# A minibinder against FabZ

The target was 3-hydroxyacyl-[acyl-carrier-protein] dehydratase FabZ, an enzyme of bacterial fatty acid synthesis. Every structure and binding outcome here was computed, not measured.

Target sequence: MSTEKINFDIHKILTLLPHRYPILLVDRVLELEPHKAIKALKNVTVNEPFFTGHFPKRPVMPGVLIIEALAQAAALLTFAEAQPKDPENTLYYFVGIDNARFKRVVEPGDQLILNVTFERYIRGIWKFKAVAEVDGKVAAEAELMCTVKTADAAP

Starting design: GSFEVEFVFDIKTNRLEILDPVEDPRLKIHIRYFVKEMLEYVKDGLLSPEAFIRATEEFFKMFGRRVEVKIEERDGNYIVILRFLDSSQ

This is the structural model for those sequences.
Amino acid sequence: MSTEKINFDIHKILTLLPHRYPILLVDRVLELEPHKAIKALKNVTVNEPFFTGHFPKRPVMPGVLIIEALAQAAALLTFAEAQPKDPENTLYYFVGIDNARFKRVVEPGDQLILNVTFERYIRGIWKFKAVAEVDGKVAAEAELMCTVKTADAAP
Amino acid sequence: GSFEVEFVFDIKTNRLEILDPVEDPRLKIHIRYFVKEMLEYVKDGLLSPEAFIRATEEFFKMFGRRVEVKIEERDGNYIVILRFLDSSQ
Repeated sequence: MSTEKINFDIHKILTLLPHRYPILLVDRVLELEPHKAIKALKNVTVNEPFFTGHFPKRPVMPGVLIIEALAQAAALLTFAEAQPKDPENTLYYFVGIDNARFKRVVEPGDQLILNVTFERYIRGIWKFKAVAEVDGKVAAEAELMCTVKTADAAP
Repeated sequence: GSFEVEFVFDIKTNRLEILDPVEDPRLKIHIRYFVKEMLEYVKDGLLSPEAFIRATEEFFKMFGRRVEVKIEERDGNYIVILRFLDSSQ
């Protein structure tokens, strides 16, 4: 019921995340269930900045940037209800990955669907299960560990 | 200040070993997932060593890091040195 009414355009995303060109990797939030899950979207185009350094015979999105996009979706899930009072001094740190697997290449023309589920929070560390899909098939998956710190308590 | 990270990539096995301690978790992730992937492209002939250098420099530049990249092939390994010129993390 309420999940269909919680979605964000890019303008809201810019208020919640500090990331900007060339490292902002979420274009839209499609669904958000507070404290539980987010489905977000990255459109992968031929004009992505990470393709300037990748002139193989087949342009592909680097796997680590898929993981970065998933981490940004996790941040949006974390901040959606508890917006930082001082976003300029509030930092979201990606502190670890477990069980990362890359199953399909992601190419220009793909819509990368970013599915992130909250698993647990222990002593300042959020843990998420994250799955990125193209055309309903898994492209990448990982368990992400993230933290939020003020600028005075950077890790 | 500046610092270096040296690592070795085994061409036969695709194993990457970081020879210097890396305490920044994000940097370790970038090396283990981005740089390893690019070295696999070099091994498979899909990326020249010169293009690997440029791709790696542009990748780290996206994250606000300036890096000088050296790569050589020796005894079935790629030996890579990343020299980071900005210390902000």

The 89-residue binder rested on FabZ through two helices. The first laid Ile29, Tyr33 and Phe34 across a largely hydrophobic surface, while Arg26 and His30 made polar contacts with target Glu68. The second contributed the nonpolar Phe59, Met62 and Phe63. Each variant was built on the best design so far, the working design, and compared with it. All substitutions were in the binder.

## The middle of the first helix

The first variant was p.Phe3Tyr/p.Ile29Leu/p.Phe34Tyr/p.Ala55Val. Phe3 had no stable contact, Ile29 lay against target Phe94, Gly96 and Ile97, Phe34 against target His54, Pro62 and Val64, and Ala55 against target Gly53. Predicted binding was essentially unchanged, so the starting design stayed. Val55 kept its contact, but Leu29 lost target Gly96, and Tyr34 and Met38 lost target His54. Gains and losses may have cancelled.

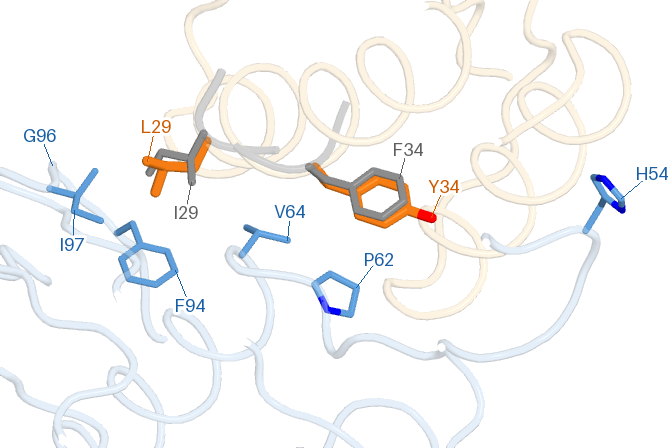
Substitutions p.Ile29Leu/p.Phe34Tyr, with old side chains in gray, new ones in orange, and target residues including His54, Val64 and Phe94 in blue. These views use one predicted model apiece and draw its polar contacts as dashes; the text counts only contacts that most of the models share.

Next, p.Phe34Tyr alone altered the ring beside target His54, Pro62 and Val64. It scored above the start and became the working design. Tyrosine retained the same partners, so the contacts did not explain the gain. Its hydroxyl may have suited a partly polar edge while the ring preserved the packing.

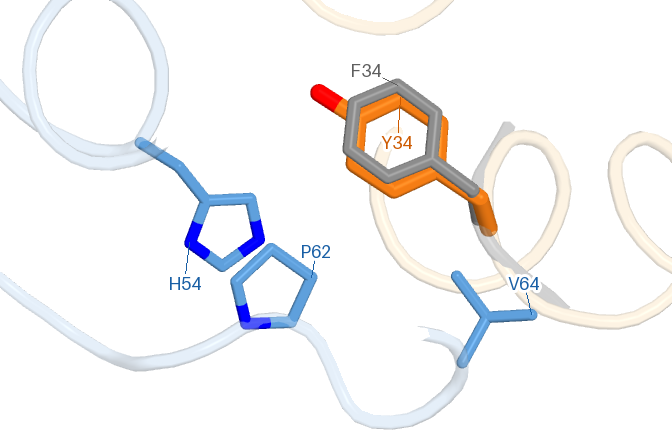
Substitution p.Phe34Tyr beside target His54, Pro62 and Val64.

Variant p.Ile29Thr/p.Tyr33Trp/p.Tyr34Leu/p.Phe63Ser replaced that tyrosine and the isoleucine on the target's Phe94–Ile97 strand. Tyr33 had nestled among target Val64, Ile97, Ala100 and Phe102, and Phe63 against target Ile23 and Leu65. Predicted binding was far weaker, and the binder could not be placed reliably. Small polar residues probably covered the hydrophobic surface poorly, and tryptophan may have crowded its site.

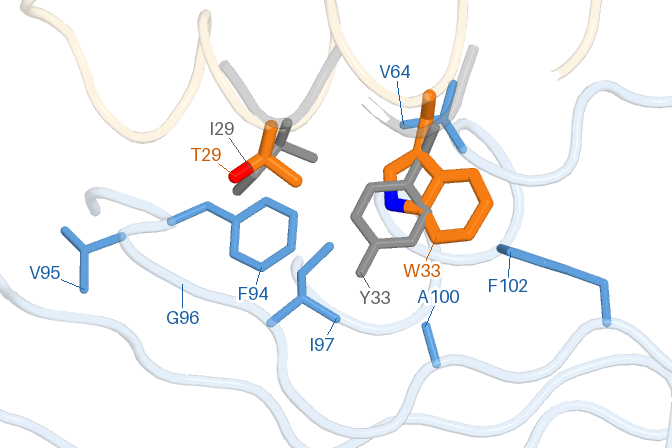
Substitutions p.Tyr33Trp/p.Ile29Thr, overlaid on the earlier pose, near target Val64, Phe94, Ile97 and Phe102.

In p.His30Lys/p.Tyr33Met/p.Tyr34Met, the outgoing histidine had only grazed target Val64, while both tyrosines had pressed against it. This variant scored far below the working design. No dependable pose emerged, perhaps because flexible methionines could not replace two broad, rigid rings, although the lysine could also have contributed.

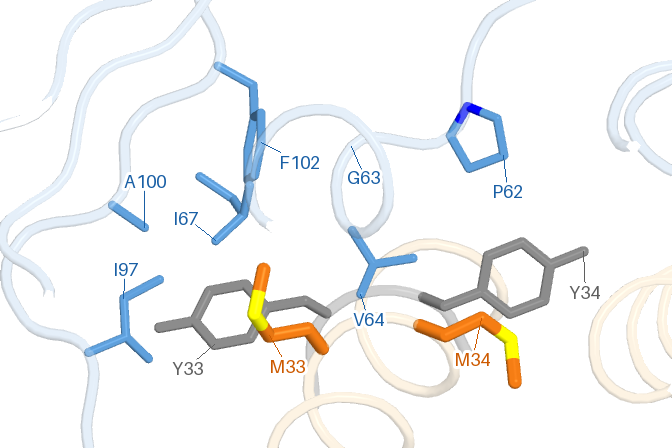
Substitutions p.Tyr33Met/p.Tyr34Met near target Pro62, Val64, Ile97 and Phe102.

## Along both helices

Variant p.Pro25Asn/p.Ile29Ser/p.Glu37Lys/p.Met38Ile spanned the first helix. Pro25 had touched target Val95, Ile29 the same strand, and Met38 target His54 and Phe55; Glu37 had hydrogen-bonded to the backbone of target Gly63. The result was much weaker predicted binding, with an uncertain placement. Likely costs included lost hydrophobic bulk at position 29 and the inability of lysine's side chain to accept a hydrogen bond.

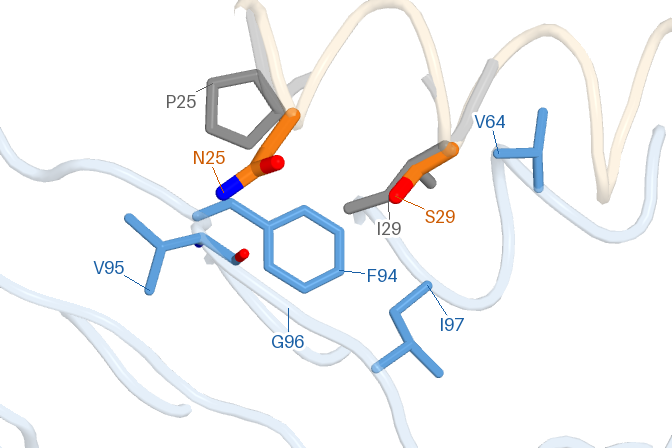
Substitutions p.Ile29Ser/p.Pro25Asn, overlaid on the earlier pose, along target Phe94 to Ile97.

With p.Ile29Leu/p.Glu37Gln/p.Phe59Met, the contacts at stake were with the target's strand, its Gly63 backbone, and its Val64 and Leu65, respectively. The variant fell far below the working design and had no reliable pose. Leu29 had been tolerated in the first variant, which cast suspicion on losing the Glu37 charge or Phe59 ring, without separating them.

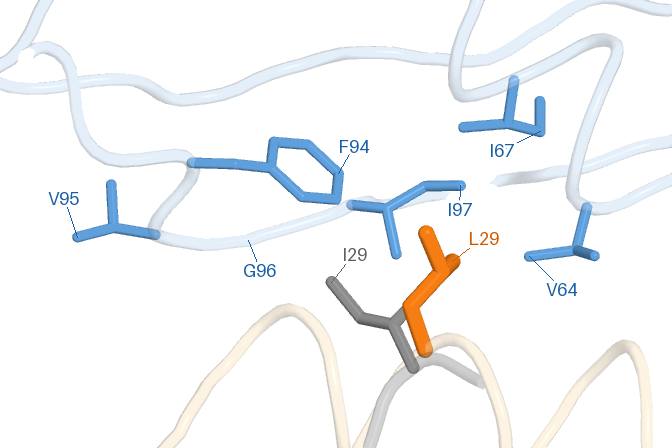
Substitution p.Ile29Leu beside target Val64, Phe94, Gly96 and Ile97.

Then came p.Pro25Val/p.Leu47His/p.Phe59Leu/p.Phe63Pro. Pro25 had met target Val95, Leu47 target Phe55, and the two phenylalanines together target Ile23, Val64 and Leu65. Predicted binding weakened sharply, leaving the pose unresolved. Proline, which lacks a backbone hydrogen-bond donor, may have distorted the second helix, compounding the loss of both rings.

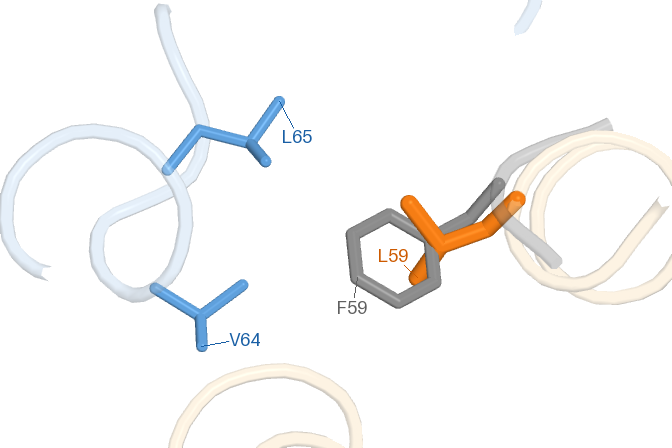
Substitution p.Phe59Leu, overlaid on the earlier pose, near target Val64 and Leu65.

## The polar contacts and the connecting loop

Variant p.Arg26His/p.Leu46Glu/p.Ala51Gly replaced an arginine salt-bridged to target Glu68 and two residues without persistent contacts. It scored above the working design and was carried forward. His26 both hydrogen-bonded to and rested against target Glu68, while Glu46 brushed target Phe55 and Arg58, and Gly51 brushed target Gly53. The compact histidine may have fitted better than a long arginine, though its effect was not isolated.

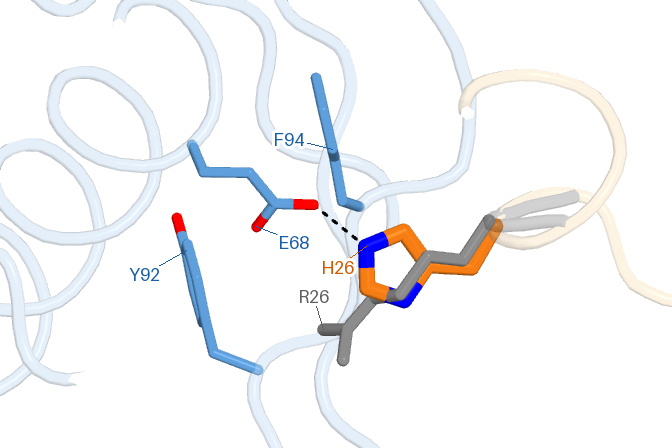
Substitution p.Arg26His with target Glu68, Tyr92 and Phe94.

Of the residues changed in p.Glu23Lys/p.Leu47Met/p.Glu58Asp/p.Arg74Lys, only Leu47, in the loop between the helices, had a regular partner, target Phe55. Predicted binding was stronger, and all four substitutions were kept. Met47 reached target His54 as well as Phe55, Asp58 lightly met target Thr52 and His54, and neither lysine engaged. Methionine's longer, pliable chain plausibly followed this target loop more closely.

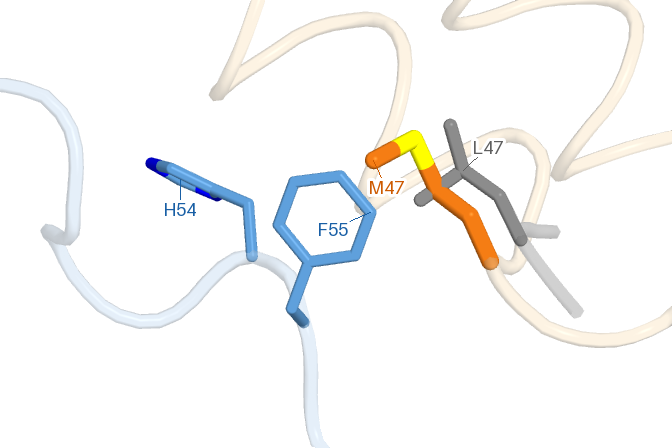
Substitution p.Leu47Met against target His54 and Phe55.

Before p.Tyr33Met/p.Tyr41Phe/p.Met47Tyr/p.Asp58Glu, Tyr33 occupied its hydrophobic site, Tyr41 and Met47 leaned on target Phe55, and Asp58 skimmed target Thr52 and His54. The variant scored below the working design. Phe41 kept its partner, but Met33 missed target Ala100, and His26 and His30 lost their hydrogen bonds to target Glu68. New bonds from Tyr47 and His26 to the target backbone at Gly53 and Phe94, and from Glu37 to target His54, apparently did not compensate.

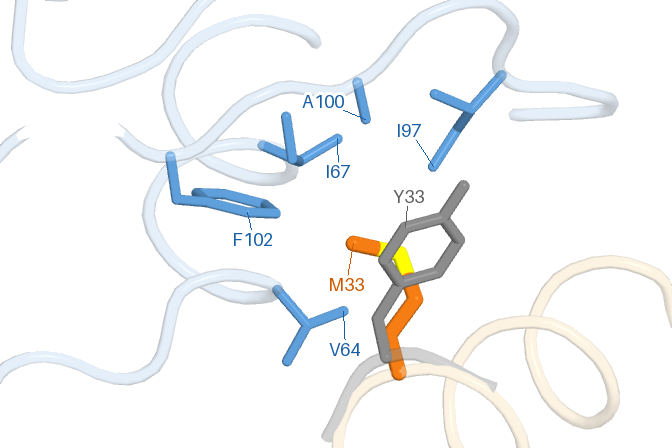
Substitution p.Tyr33Met among target Val64, Ile97, Ala100 and Phe102.

## The helical face and the scaffold behind it

In p.Ile29Leu/p.Asp58Ala/p.Met62Leu/p.Phe63Met, Ile29 had lain on the target strand and Asp58 near target Thr52. Met62 had covered target Pro22, Pro49 and Phe50, and Phe63 target Ile23, Leu65 and Glu68. Binding was predicted to be far weaker. Ala58 and Leu62 made packing contacts, but Met63 hardly reached the target and Leu29 again missed target Gly96. Pro25 and His26 also lost target Val95 and Glu68, suggesting a looser fit across both helices.

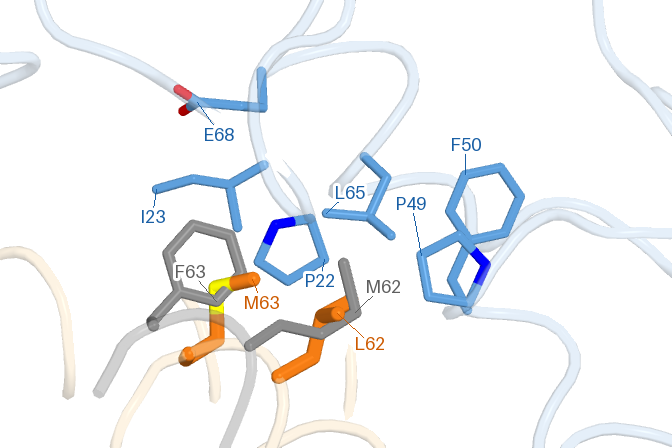
Substitutions p.Met62Leu/p.Phe63Met near target Pro22, Ile23, Phe50 and Leu65.

The single substitution p.Ile81Thr changed a binder strand residue with no lasting target contact. It scored level with the working design and was not adopted. Threonine made no stable contact either, consistent with a position outside the interface.

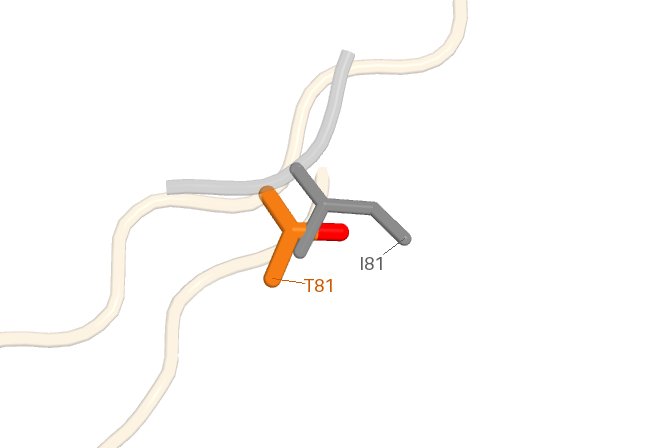
Substitution p.Ile81Thr, with no target residue near enough to draw.

Variant p.Pro25Val/p.Ala55Thr/p.Met62Trp altered residues resting, respectively, on the target's Val95, its His54, and its Pro22, Pro49 and Phe50 patch. It scored far below the working design. The replacements kept those partners, yet neither His26 nor His30 still bonded to target Glu68. Bulky tryptophan, or β-branched residues within helices, may have shifted the binder.

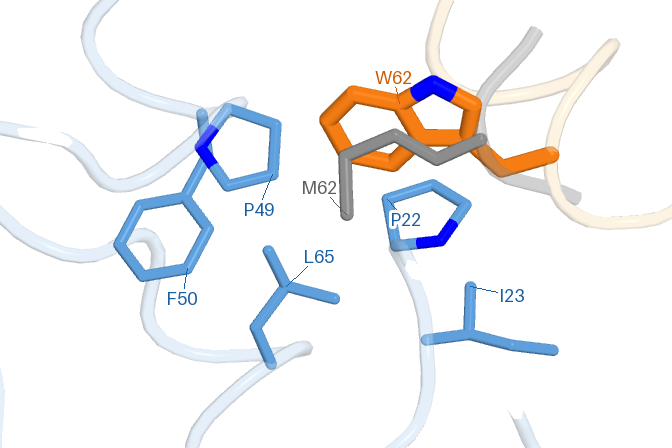
Substitution p.Met62Trp beside target Pro22, Pro49 and Phe50.

None of the residues replaced in p.Phe7Ala/p.Ser87Gly/p.Ser88Asn, in the binder's first strand and tail, had consistently touched FabZ. Stronger predicted binding made this the working design. The new residues also lacked stable contacts, leaving the gain unexplained.

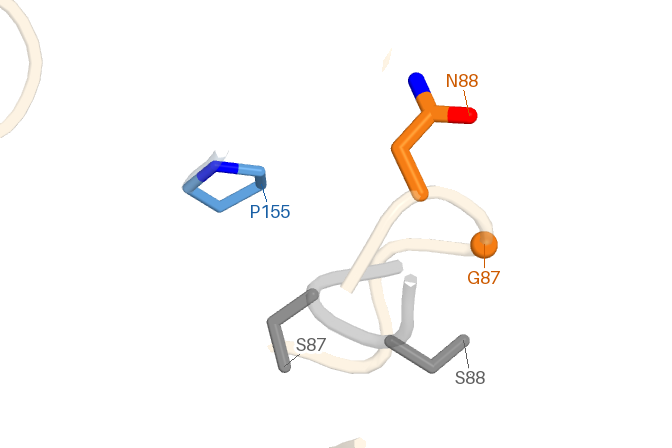
Substitutions p.Ser88Asn/p.Ser87Gly near target Pro155, with the old binder overlaid on the new pose.

Variant p.Pro25Met/p.Tyr33Gln/p.Phe59Met changed the proline on target Val95, the tyrosine among target Val64, Ile97, Ala100 and Phe102, and the phenylalanine on target Val64 and Leu65. Predicted binding was much weaker. Met25 kept its contact and Met38 gained target His54, but Gln33 retained only target Val64, Met59 disengaged, and His30 lost its bond to target Glu68. Removing both rings probably left the hydrophobic surface underfilled.

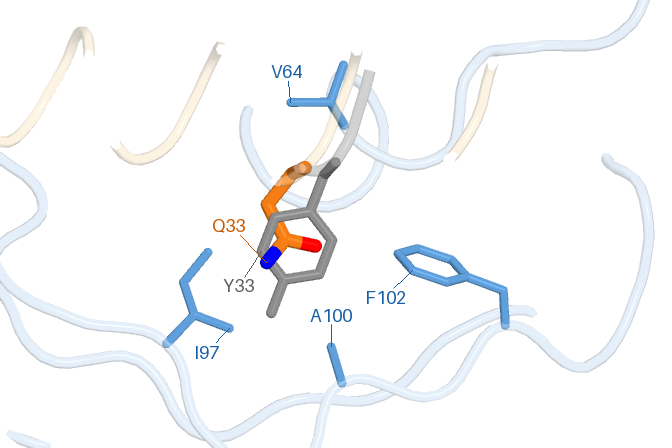
Substitution p.Tyr33Gln among target Val64, Ile97, Ala100 and Phe102.

## The whole interface

The best design carried p.Phe7Ala/p.Glu23Lys/p.Arg26His/p.Phe34Tyr/p.Leu46Glu/p.Leu47Met/p.Ala51Gly/p.Glu58Asp/p.Arg74Lys/p.Ser87Gly/p.Ser88Asn. It scored far above the start, with a confidently predicted interface.

Final design: GSFEVEAVFDIKTNRLEILDPVKDPHLKIHIRYYVKEMLEYVKDGEMSPEGFIRATEDFFKMFGRRVEVKIEEKDGNYIVILRFLDGNQ

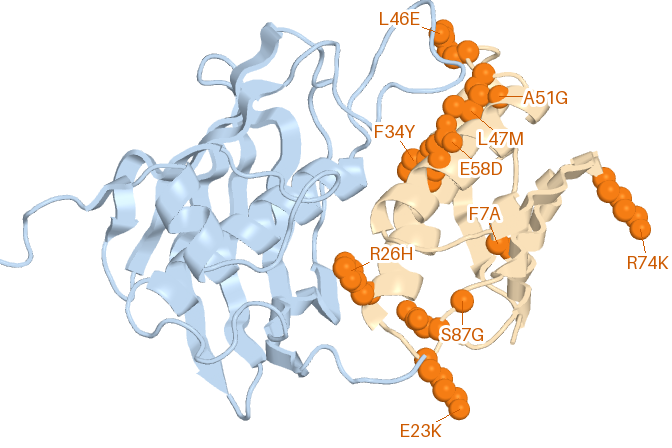
The final complex, with the target pale blue, the binder pale orange, and side chains differing from the start as orange spheres.

The predictions favored an aromatic centre: binder Tyr33 among target Val64, Ile97, Ala100 and Phe102, Tyr34 on target Pro62 and Val64, and Phe59 and Phe63 around target Leu65. Only Tyr34 was shown to help on its own. Nonpolar residues flanked this centre, with Pro25 and Ile29 on the target strand and Met62 on target Pro22, Pro49 and Phe50, while Met38, Tyr41 and Met47 surrounded target Phe55. The favored hydrogen bonds ran from His26 and His30 to target Glu68, Glu37 to the target Gly63 backbone, and Asp58 to target Thr52.

Although the evidence came from combined substitutions, the predictions argued against trading the central rings for smaller or flexible side chains, making position 29 polar, removing the Glu37 carboxylate, adding proline or tryptophan to the second helix, or disturbing the bonds to target Glu68.